Engineer: The target is a DUF3168 domain-containing protein from Desulfovibrionaceae: MLTLASAVDFETALLRTLREDAGLSALVGNKVFPLAIPAGNYLPCVTFQRLGGRPANTLAGPSGLEEIDLLIDAWARDYHEAKAVAKAVRAAMPPSGPWFSAHLIEDQDLYEDGTNYFRVNMEFKVWFLETE

The starting minibinder is: SRERLRDLKVIYGLLRNAKAFTKNPERVLRAVEEVLREFPDEDYAGDPALKRSFEELRDRLREMVAAQ

Predicted starting complex, target first:
Amino acid sequence: MLTLASAVDFETALLRTLREDAGLSALVGNKVFPLAIPAGNYLPCVTFQRLGGRPANTLAGPSGLEEIDLLIDAWARDYHEAKAVAKAVRAAMPPSGPWFSAHLIEDQDLYEDGTNYFRVNMEFKVWFLETE
Amino acid sequence: SRERLRDLKVIYGLLRNAKAFTKNPERVLRAVEEVLREFPDEDYAGDPALKRSFEELRDRLREMVAAQ
Repeated sequence: MLTLASAVDFETALLRTLREDAGLSALVGNKVFPLAIPAGNYLPCVTFQRLGGRPANTLAGPSGLEEIDLLIDAWARDYHEAKAVAKAVRAAMPPSGPWFSAHLIEDQDLYEDGTNYFRVNMEFKVWFLETE
Repeated sequence: SRERLRDLKVIYGLLRNAKAFTKNPERVLRAVEEVLREFPDEDYAGDPALKRSFEELRDRLREMVAAQ
């Protein structure tokens, strides 16, 4: 049985935030996935990845405050659709929220030749406070 | 730097929210105290009122912890 501390982590908070956002849900429904797009017909969708795997060492001590580098990708079969999903992601990411706060560092538009998918890659800096 | 001031504004919002809903004010207090310790005064220079806001949050949390 998972402990209460392990039941609420950043990835869970992020998924809740993105899947419950009305603007983003209107475009992708609940299609927010860790790391990779599942096999099948899931576009448009969003994937996310925590970079580095390193906690914010100076602030990650007993306080539970963490600095996280986060990648989010918006995927679609059409360029303008991918941009619309990305805009909705940026609007959904809280500058100040109950779980975490995030701001966009950088983004870039990509095209994946092997699949013909359009991808907008977004890098966020996140501050997360572990729940009790 | 301007990046650090942005970070501090973001962190303040998180910790103020955490204080409002916490059942463990000692943990939130440790986070506020860590921020005050780890971010030097020059990080607050563009918004000195922000440092005072963190100090007030610390003081309120100290009162909450003492009342337990």

Analyst: All structures and binding effects here are model predictions, so experiments might show something different.

Engineer: Binder R27 forms a salt bridge with target E130 and a hydrogen bond to the T131 backbone, while binder F39 rests on target L59. Where does R27A/F39M stand against the start?

Analyst: Level in predicted binding, so the start remains the parent, the design we build on. A27 lies against target T131, M39 only grazes L59, and binder L14, N17 and V28 gain contacts that may offset the losses.

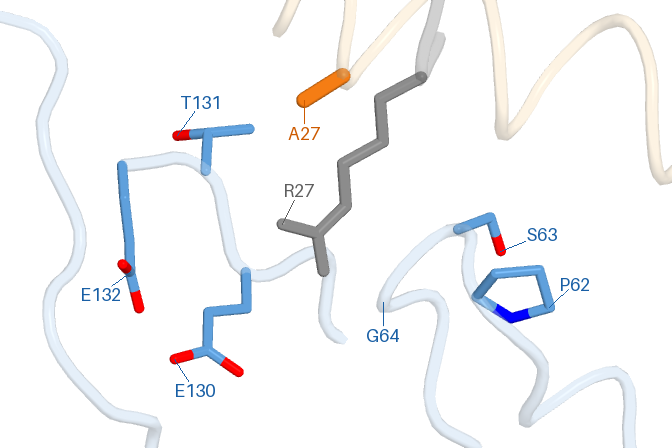
R27A, with the old side chain in gray, the new in orange, and target residues including E130 and T131 in blue. These views use one predicted model apiece and draw its polar contacts as dashes; the discussion ignores those that don't recur across predictions.

Engineer: Binder D7 pairs with target K125, sits near the like-charged E67, and both touches and hydrogen-bonds to W127. Is D7E beneficial?

Analyst: No, it is predicted to be detrimental and is dropped. E7 keeps the salt bridge and stays near E67, but loses W127. The longer side chain probably fits poorly beside that ring.

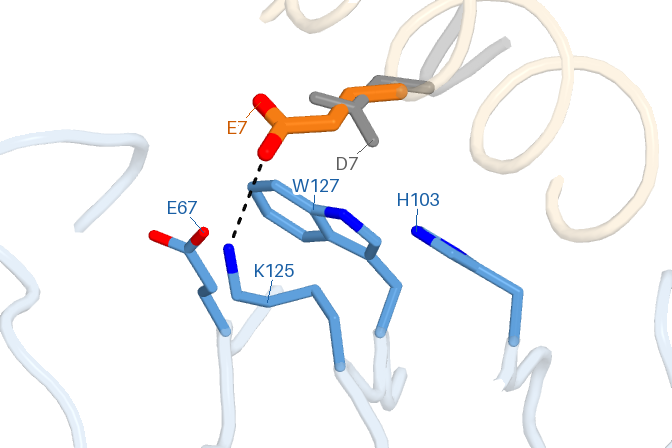
D7E with target E67, K125 and W127.

Engineer: What happens to affinity with D7R/L15M, which changes that same aspartate and a leucine touching target L129?

Analyst: Predicted affinity falls sharply, and the parent stays. The variant has no reliable bound arrangement, so contacts cannot explain the fall or assign it to either edit.

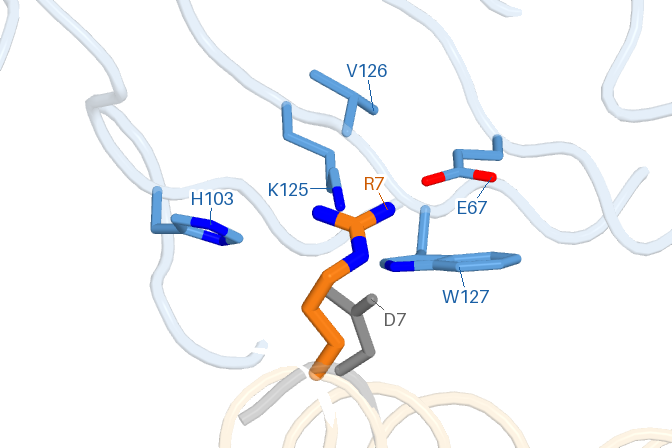
D7R, laid onto the parent's pose, with target E67, K125 and W127.

Engineer: Binder A18 only brushes target L129, and F21 has no lasting contact. Where does A18L/F21I stand?

Analyst: Ahead in predicted binding, and it becomes the parent. From the end of the first helix, L18 reaches target P98, L129 and T131, and I21 meets L4 and P98. The added nonpolar packing plausibly outweighs losses such as binder R27's salt bridge, though neither edit can take the credit alone.

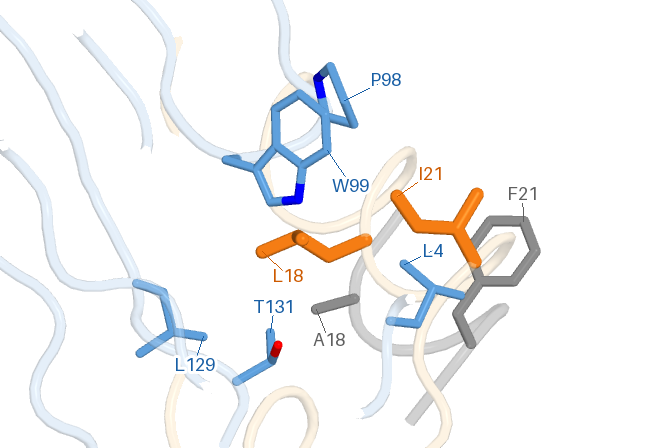
A18L/F21I with target L4, P98, L129 and T131.

Engineer: With binder L18 now against target P98, L129 and T131, does L18M help?

Analyst: No, it weakens modelled binding, so leucine stays. M18 holds no stable contact, and binder I21 and N17 lose their links to target P98 and S96, respectively. Methionine is also hydrophobic, which suggests that a branched shape matters here.

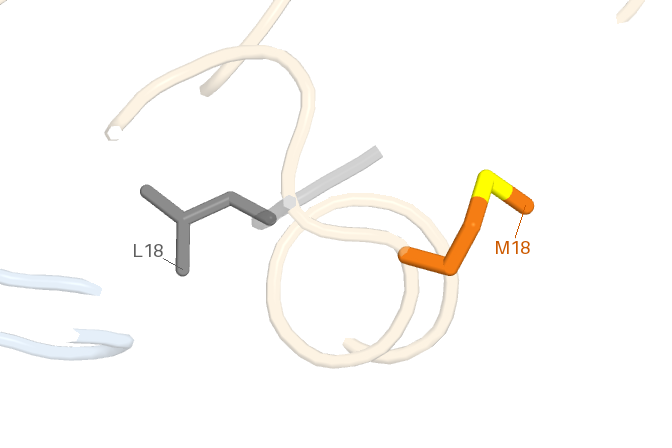
L18M, with the old binder laid onto the new pose.

Engineer: Binder K23, in the loop after the first helix, just skims target A5. What does K23R do to affinity?

Analyst: Predicted affinity holds steady, and the parent is kept. R23 leans on target T3, but this swap of one positive side chain for another seems to add little.

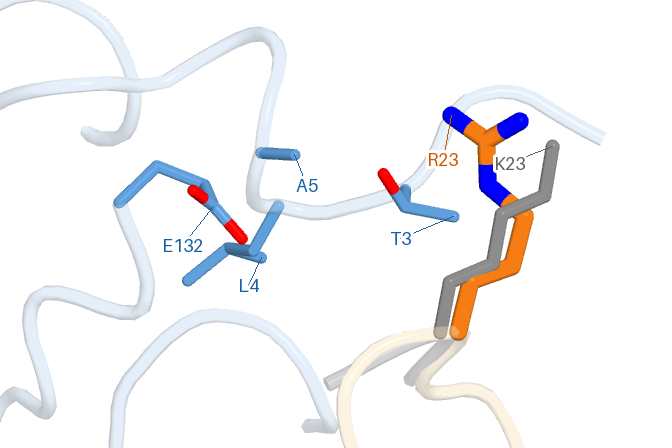
K23R with target T3, L4 and A5.

Engineer: Binder D7 still contacts target K125 and W127, while T22 grazes L4 and T131. How does D7E/T22N compare with the parent?

Analyst: Far behind in the predictions, so it is discarded. E7 loses K125 and W127 while remaining near the negative E67, and N22 finds no regular partner. D7E was already harmful alone, so it probably contributes.

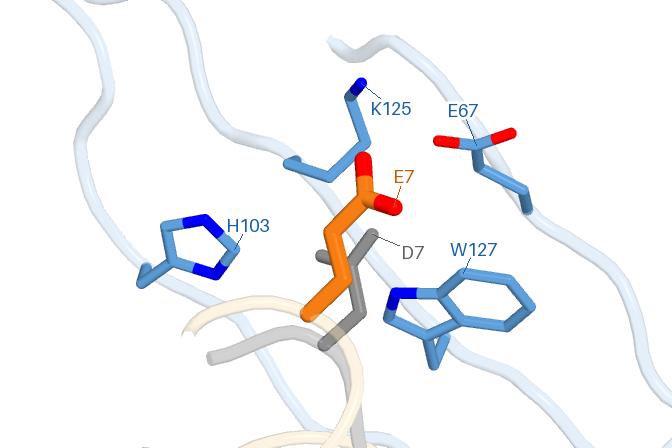
D7E with target E67, H103, K125 and W127.

Engineer: In the second helix, binder R27 hydrogen-bonds to the backbones of target S63 and E130 and touches L129 and T131. Is R27Q beneficial?

Analyst: Yes, it is predicted to be, and this is the new parent. Q27 keeps those backbone bonds and lies against L129 and E132. With the arginine's salt bridge already gone, a shorter, neutral amide may serve the site more comfortably.

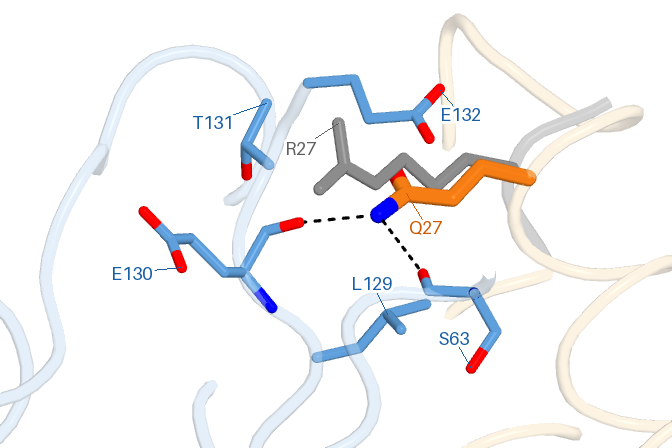
R27Q with target S63, L129, E130 and E132.

Engineer: Binder L14 nestles among target P98, F100, W127 and F128, and V28 is at the edge of L129. What happens to affinity with L14I/V28G?

Analyst: Computed affinity falls steeply, and neither edit is kept. I14 gains S101 but loses P98 and F128, while G28 has no consistent contact. Branching nearer the backbone may spoil the fit, and glycine may loosen the second helix, but the effects aren't separated.

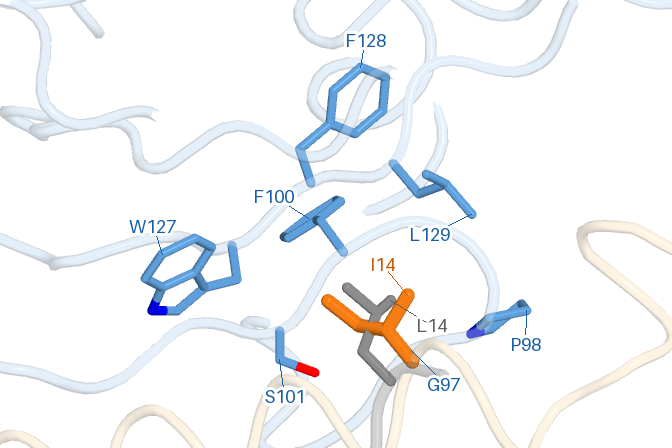
L14I with target P98, F100, W127 and F128.

Engineer: Binder V10 rests on target S101, and E26 has no stable target contact. Where does V10S/E26Q stand?

Analyst: Far ahead in predicted binding, and it becomes the parent. S10 hydrogen-bonds to target H103 and, through its own backbone, to S101. A small hydroxyl side chain seems to suit this polar spot. Q26 still makes no lasting contact, though removing a negative charge could also contribute.

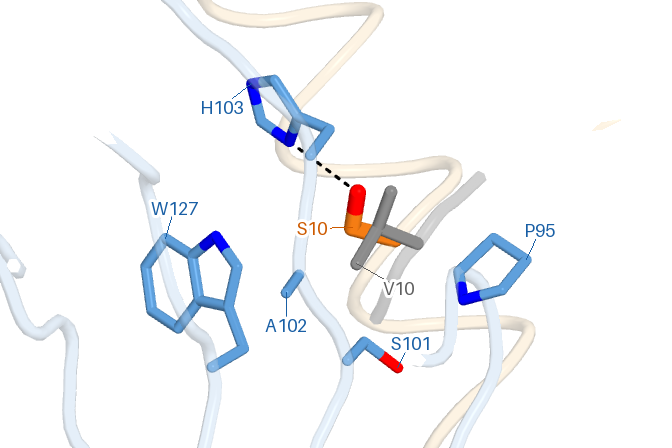
V10S with target S101 and H103.

Engineer: Binder N17 hydrogen-bonds to the backbone of target S96 and touches P98. Can N17F be regarded as beneficial?

Analyst: No, it is modelled as detrimental, so asparagine stays. F17 still meets P98, but its ring cannot replace the bond to S96, which is the likely cost.

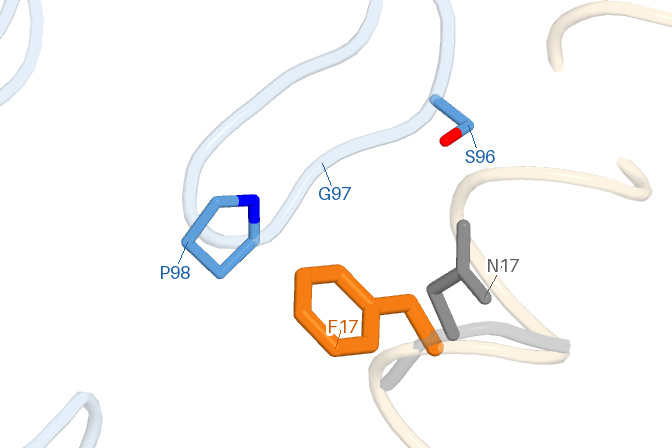
N17F with target S96, G97 and P98.

Engineer: Binder R4 lies near the like-charged target K125, and L18 touches P98 and L129. How does affinity respond to R4Q/L18I?

Analyst: It is expected to hold steady, and the parent is unchanged. Q4 has no persistent contact, I18 keeps only L129, and binder K19 picks up target W99. Another branched hydrophobe appears tolerable at 18, although relief of repulsion could mask a cost.

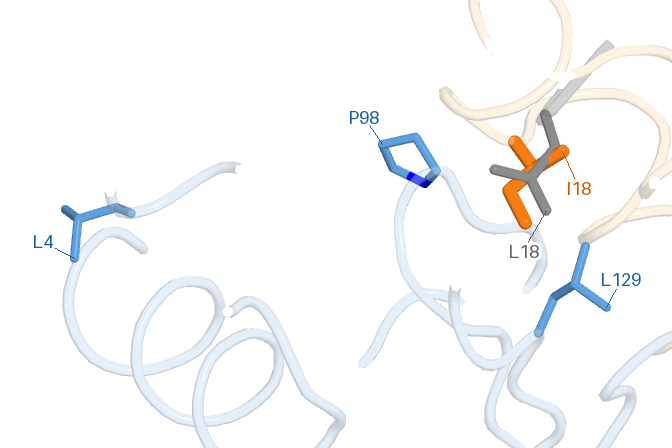
L18I with target L4, P98 and L129.

Engineer: Binder E3 has no regular target partner, while I21 lies on P98 and W99. Where does E3Y/I21T stand?

Analyst: Level in predicted binding, so it isn't adopted. Neither new residue holds onto the target, but binder G13, N17 and E34 gain hydrogen bonds to target loops. Those may compensate for the lost packing.

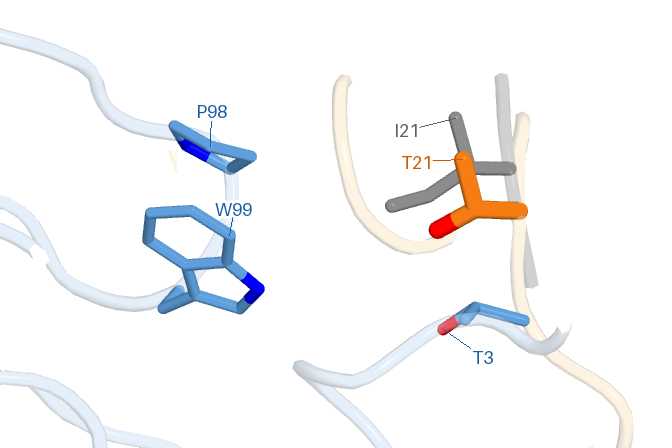
I21T with target T3, P98 and W99.

Engineer: Binder I11 sits against target L65 and W127. Is I11A beneficial?

Analyst: No, it is predicted to be strongly detrimental and is dropped. A11 touches W127 but no longer reaches L65. Alanine probably leaves this hydrophobic patch underfilled, and new hydrogen bonds from binder D7 and S10 don't make up for it.

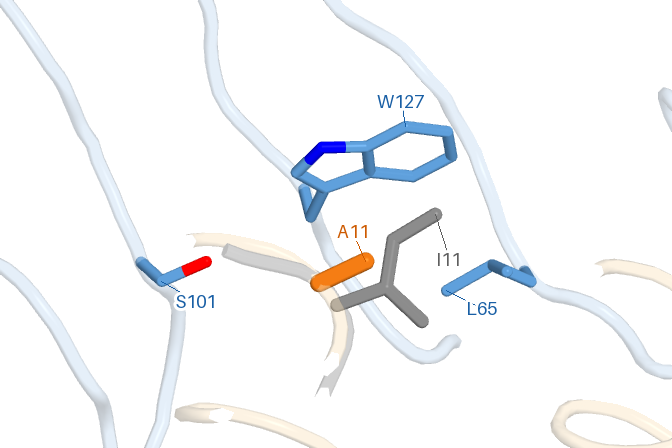
I11A with target L65 and W127.

Engineer: What happens to affinity with I11W/T22L, changing that isoleucine and a loop threonine that now lacks a stable contact?

Analyst: Predicted affinity falls a long way, so the parent stays. W11 retains target L65 and W127 and extends to E66 and E67, while L22 finds no lasting partner. Binder D7 loses its packing against W127, so the bulky ring may disturb its neighbours despite touching more of the target. T22L could share the blame.

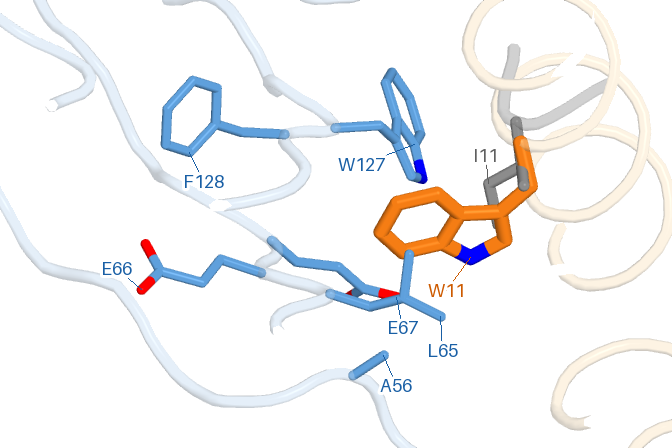
I11W with target L65, E66, E67 and W127.

Engineer: Binder I21 contacts target P98 and W99, and F39 no longer has a consistent contact. How does I21A/F39L compare?

Analyst: Behind the parent in modelled binding, and it is set aside. A21 only brushes target L4, while L39 reaches L59. Lost packing at 21 may matter, but the threonine variant lost it too and stayed level, so the contacts don't fully explain this.

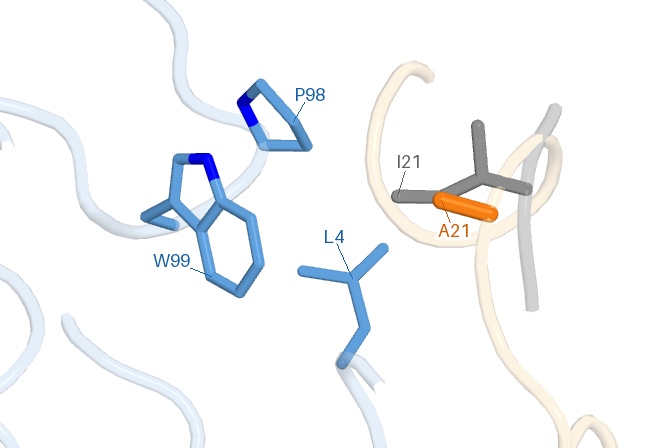
I21A with target L4, P98 and W99.

Engineer: Binder G13 skims target S96 and S101, and Q27 bonds to the S63 and E130 backbones. Does G13L/Q27M help?

Analyst: No, predicted binding is much weaker, and both edits are dropped. L13 meets target P95. M27 lies on L129 and T131 without the backbone bonds, and binder N24 loses its bond to target E132. Either the lost polar contacts or added bulk at 13 could be responsible, and the earlier level result with alanine at 27 cautions against blaming those bonds alone.

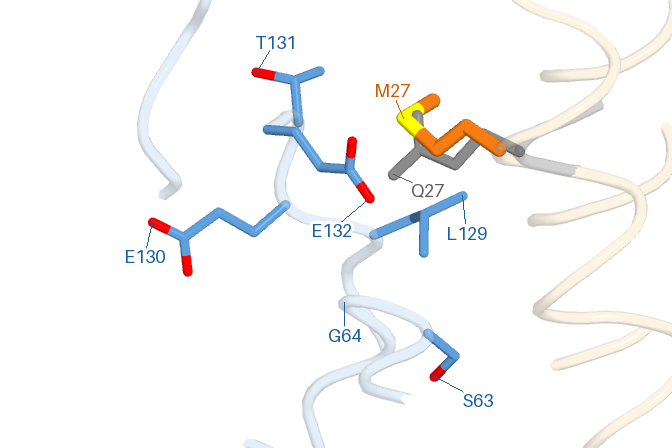
Q27M with target S63, L129, E130 and T131.

Engineer: Binder R6 touches and hydrogen-bonds to target H103, and Q27 has those same backbone bonds. What does R6T/Q27R do to affinity?

Analyst: Computed affinity holds steady, and the parent remains. T6 touches H103 without the bond, and R27 bonds to E130 but not S63. Glutamine beat arginine as a single edit, so R6T or binder L14's new contacts with target S96 and P98 may offset the reversal.

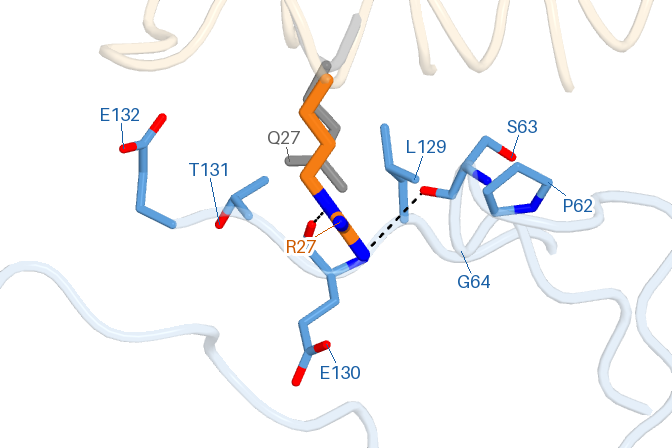
Q27R with target S63, E130 and E132.

Engineer: With binder R6 on target H103, and L18 on P98 and L129, where does R6F/L18Q stand?

Analyst: Far behind in predicted binding, and it isn't kept. F6 touches H103 with no hydrogen bond, Q18 has no stable contact, and binder N17 loses target S96. Since the threonine variant tolerated losing the bond from position 6, a polar residue at 18 is the likelier cause, though it isn't isolated.

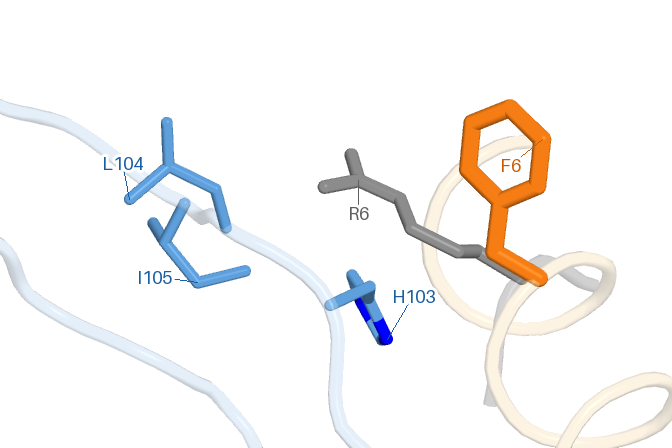
R6F with target H103, L104 and I105.

Engineer: Which design is best overall?

Analyst: The one carrying V10S/A18L/F21I/E26Q/R27Q. It is predicted to bind far better than the start, with a confidently modelled interface: SRERLRDLKSIYGLLRNLKAITKNPQQVLRAVEEVLREFPDEDYAGDPALKRSFEELRDRLREMVAAQ

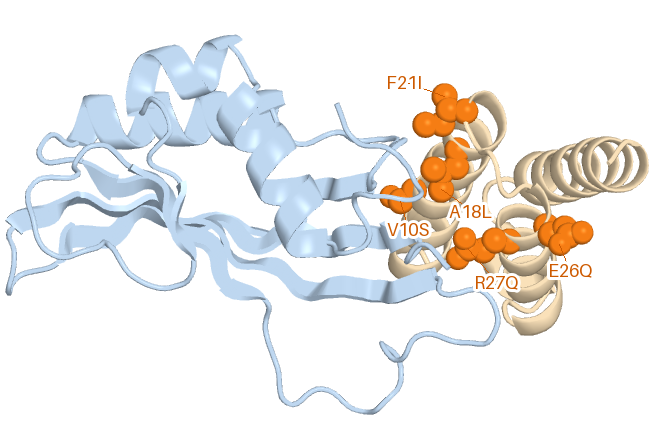
The final complex, with the target in pale blue, the binder in pale orange, and side chains that differ from the start as orange spheres.

Engineer: What does this target want from a binder?

Analyst: The predictions favor a helix that lays medium-sized, branched hydrophobes across the target's strands and the loop around P98. Binder I11 covers target L65 and W127, L14 covers F100, W127 and F128, and L18 covers P98 and L129. Binder I21 extends the patch to target W99, although it seems less essential.

Around that patch, they favor compact polar side chains on the binder: aspartate at 7 for target K125 and W127, serine at 10 for S101 and H103, asparagine at 17 for the S96 backbone, and glutamine at 27 for the S63 and E130 backbones. The support for serine comes only together with E26Q.

Single edits argue against lengthening the acid at binder position 7, shrinking 11, or placing phenylalanine at 17 or methionine at 18. Paired edits warn, less certainly, against arginine at 7, tryptophan at 11, bulk at 13, isoleucine at 14, a polar residue at 18, methionine at 27 and glycine at 28.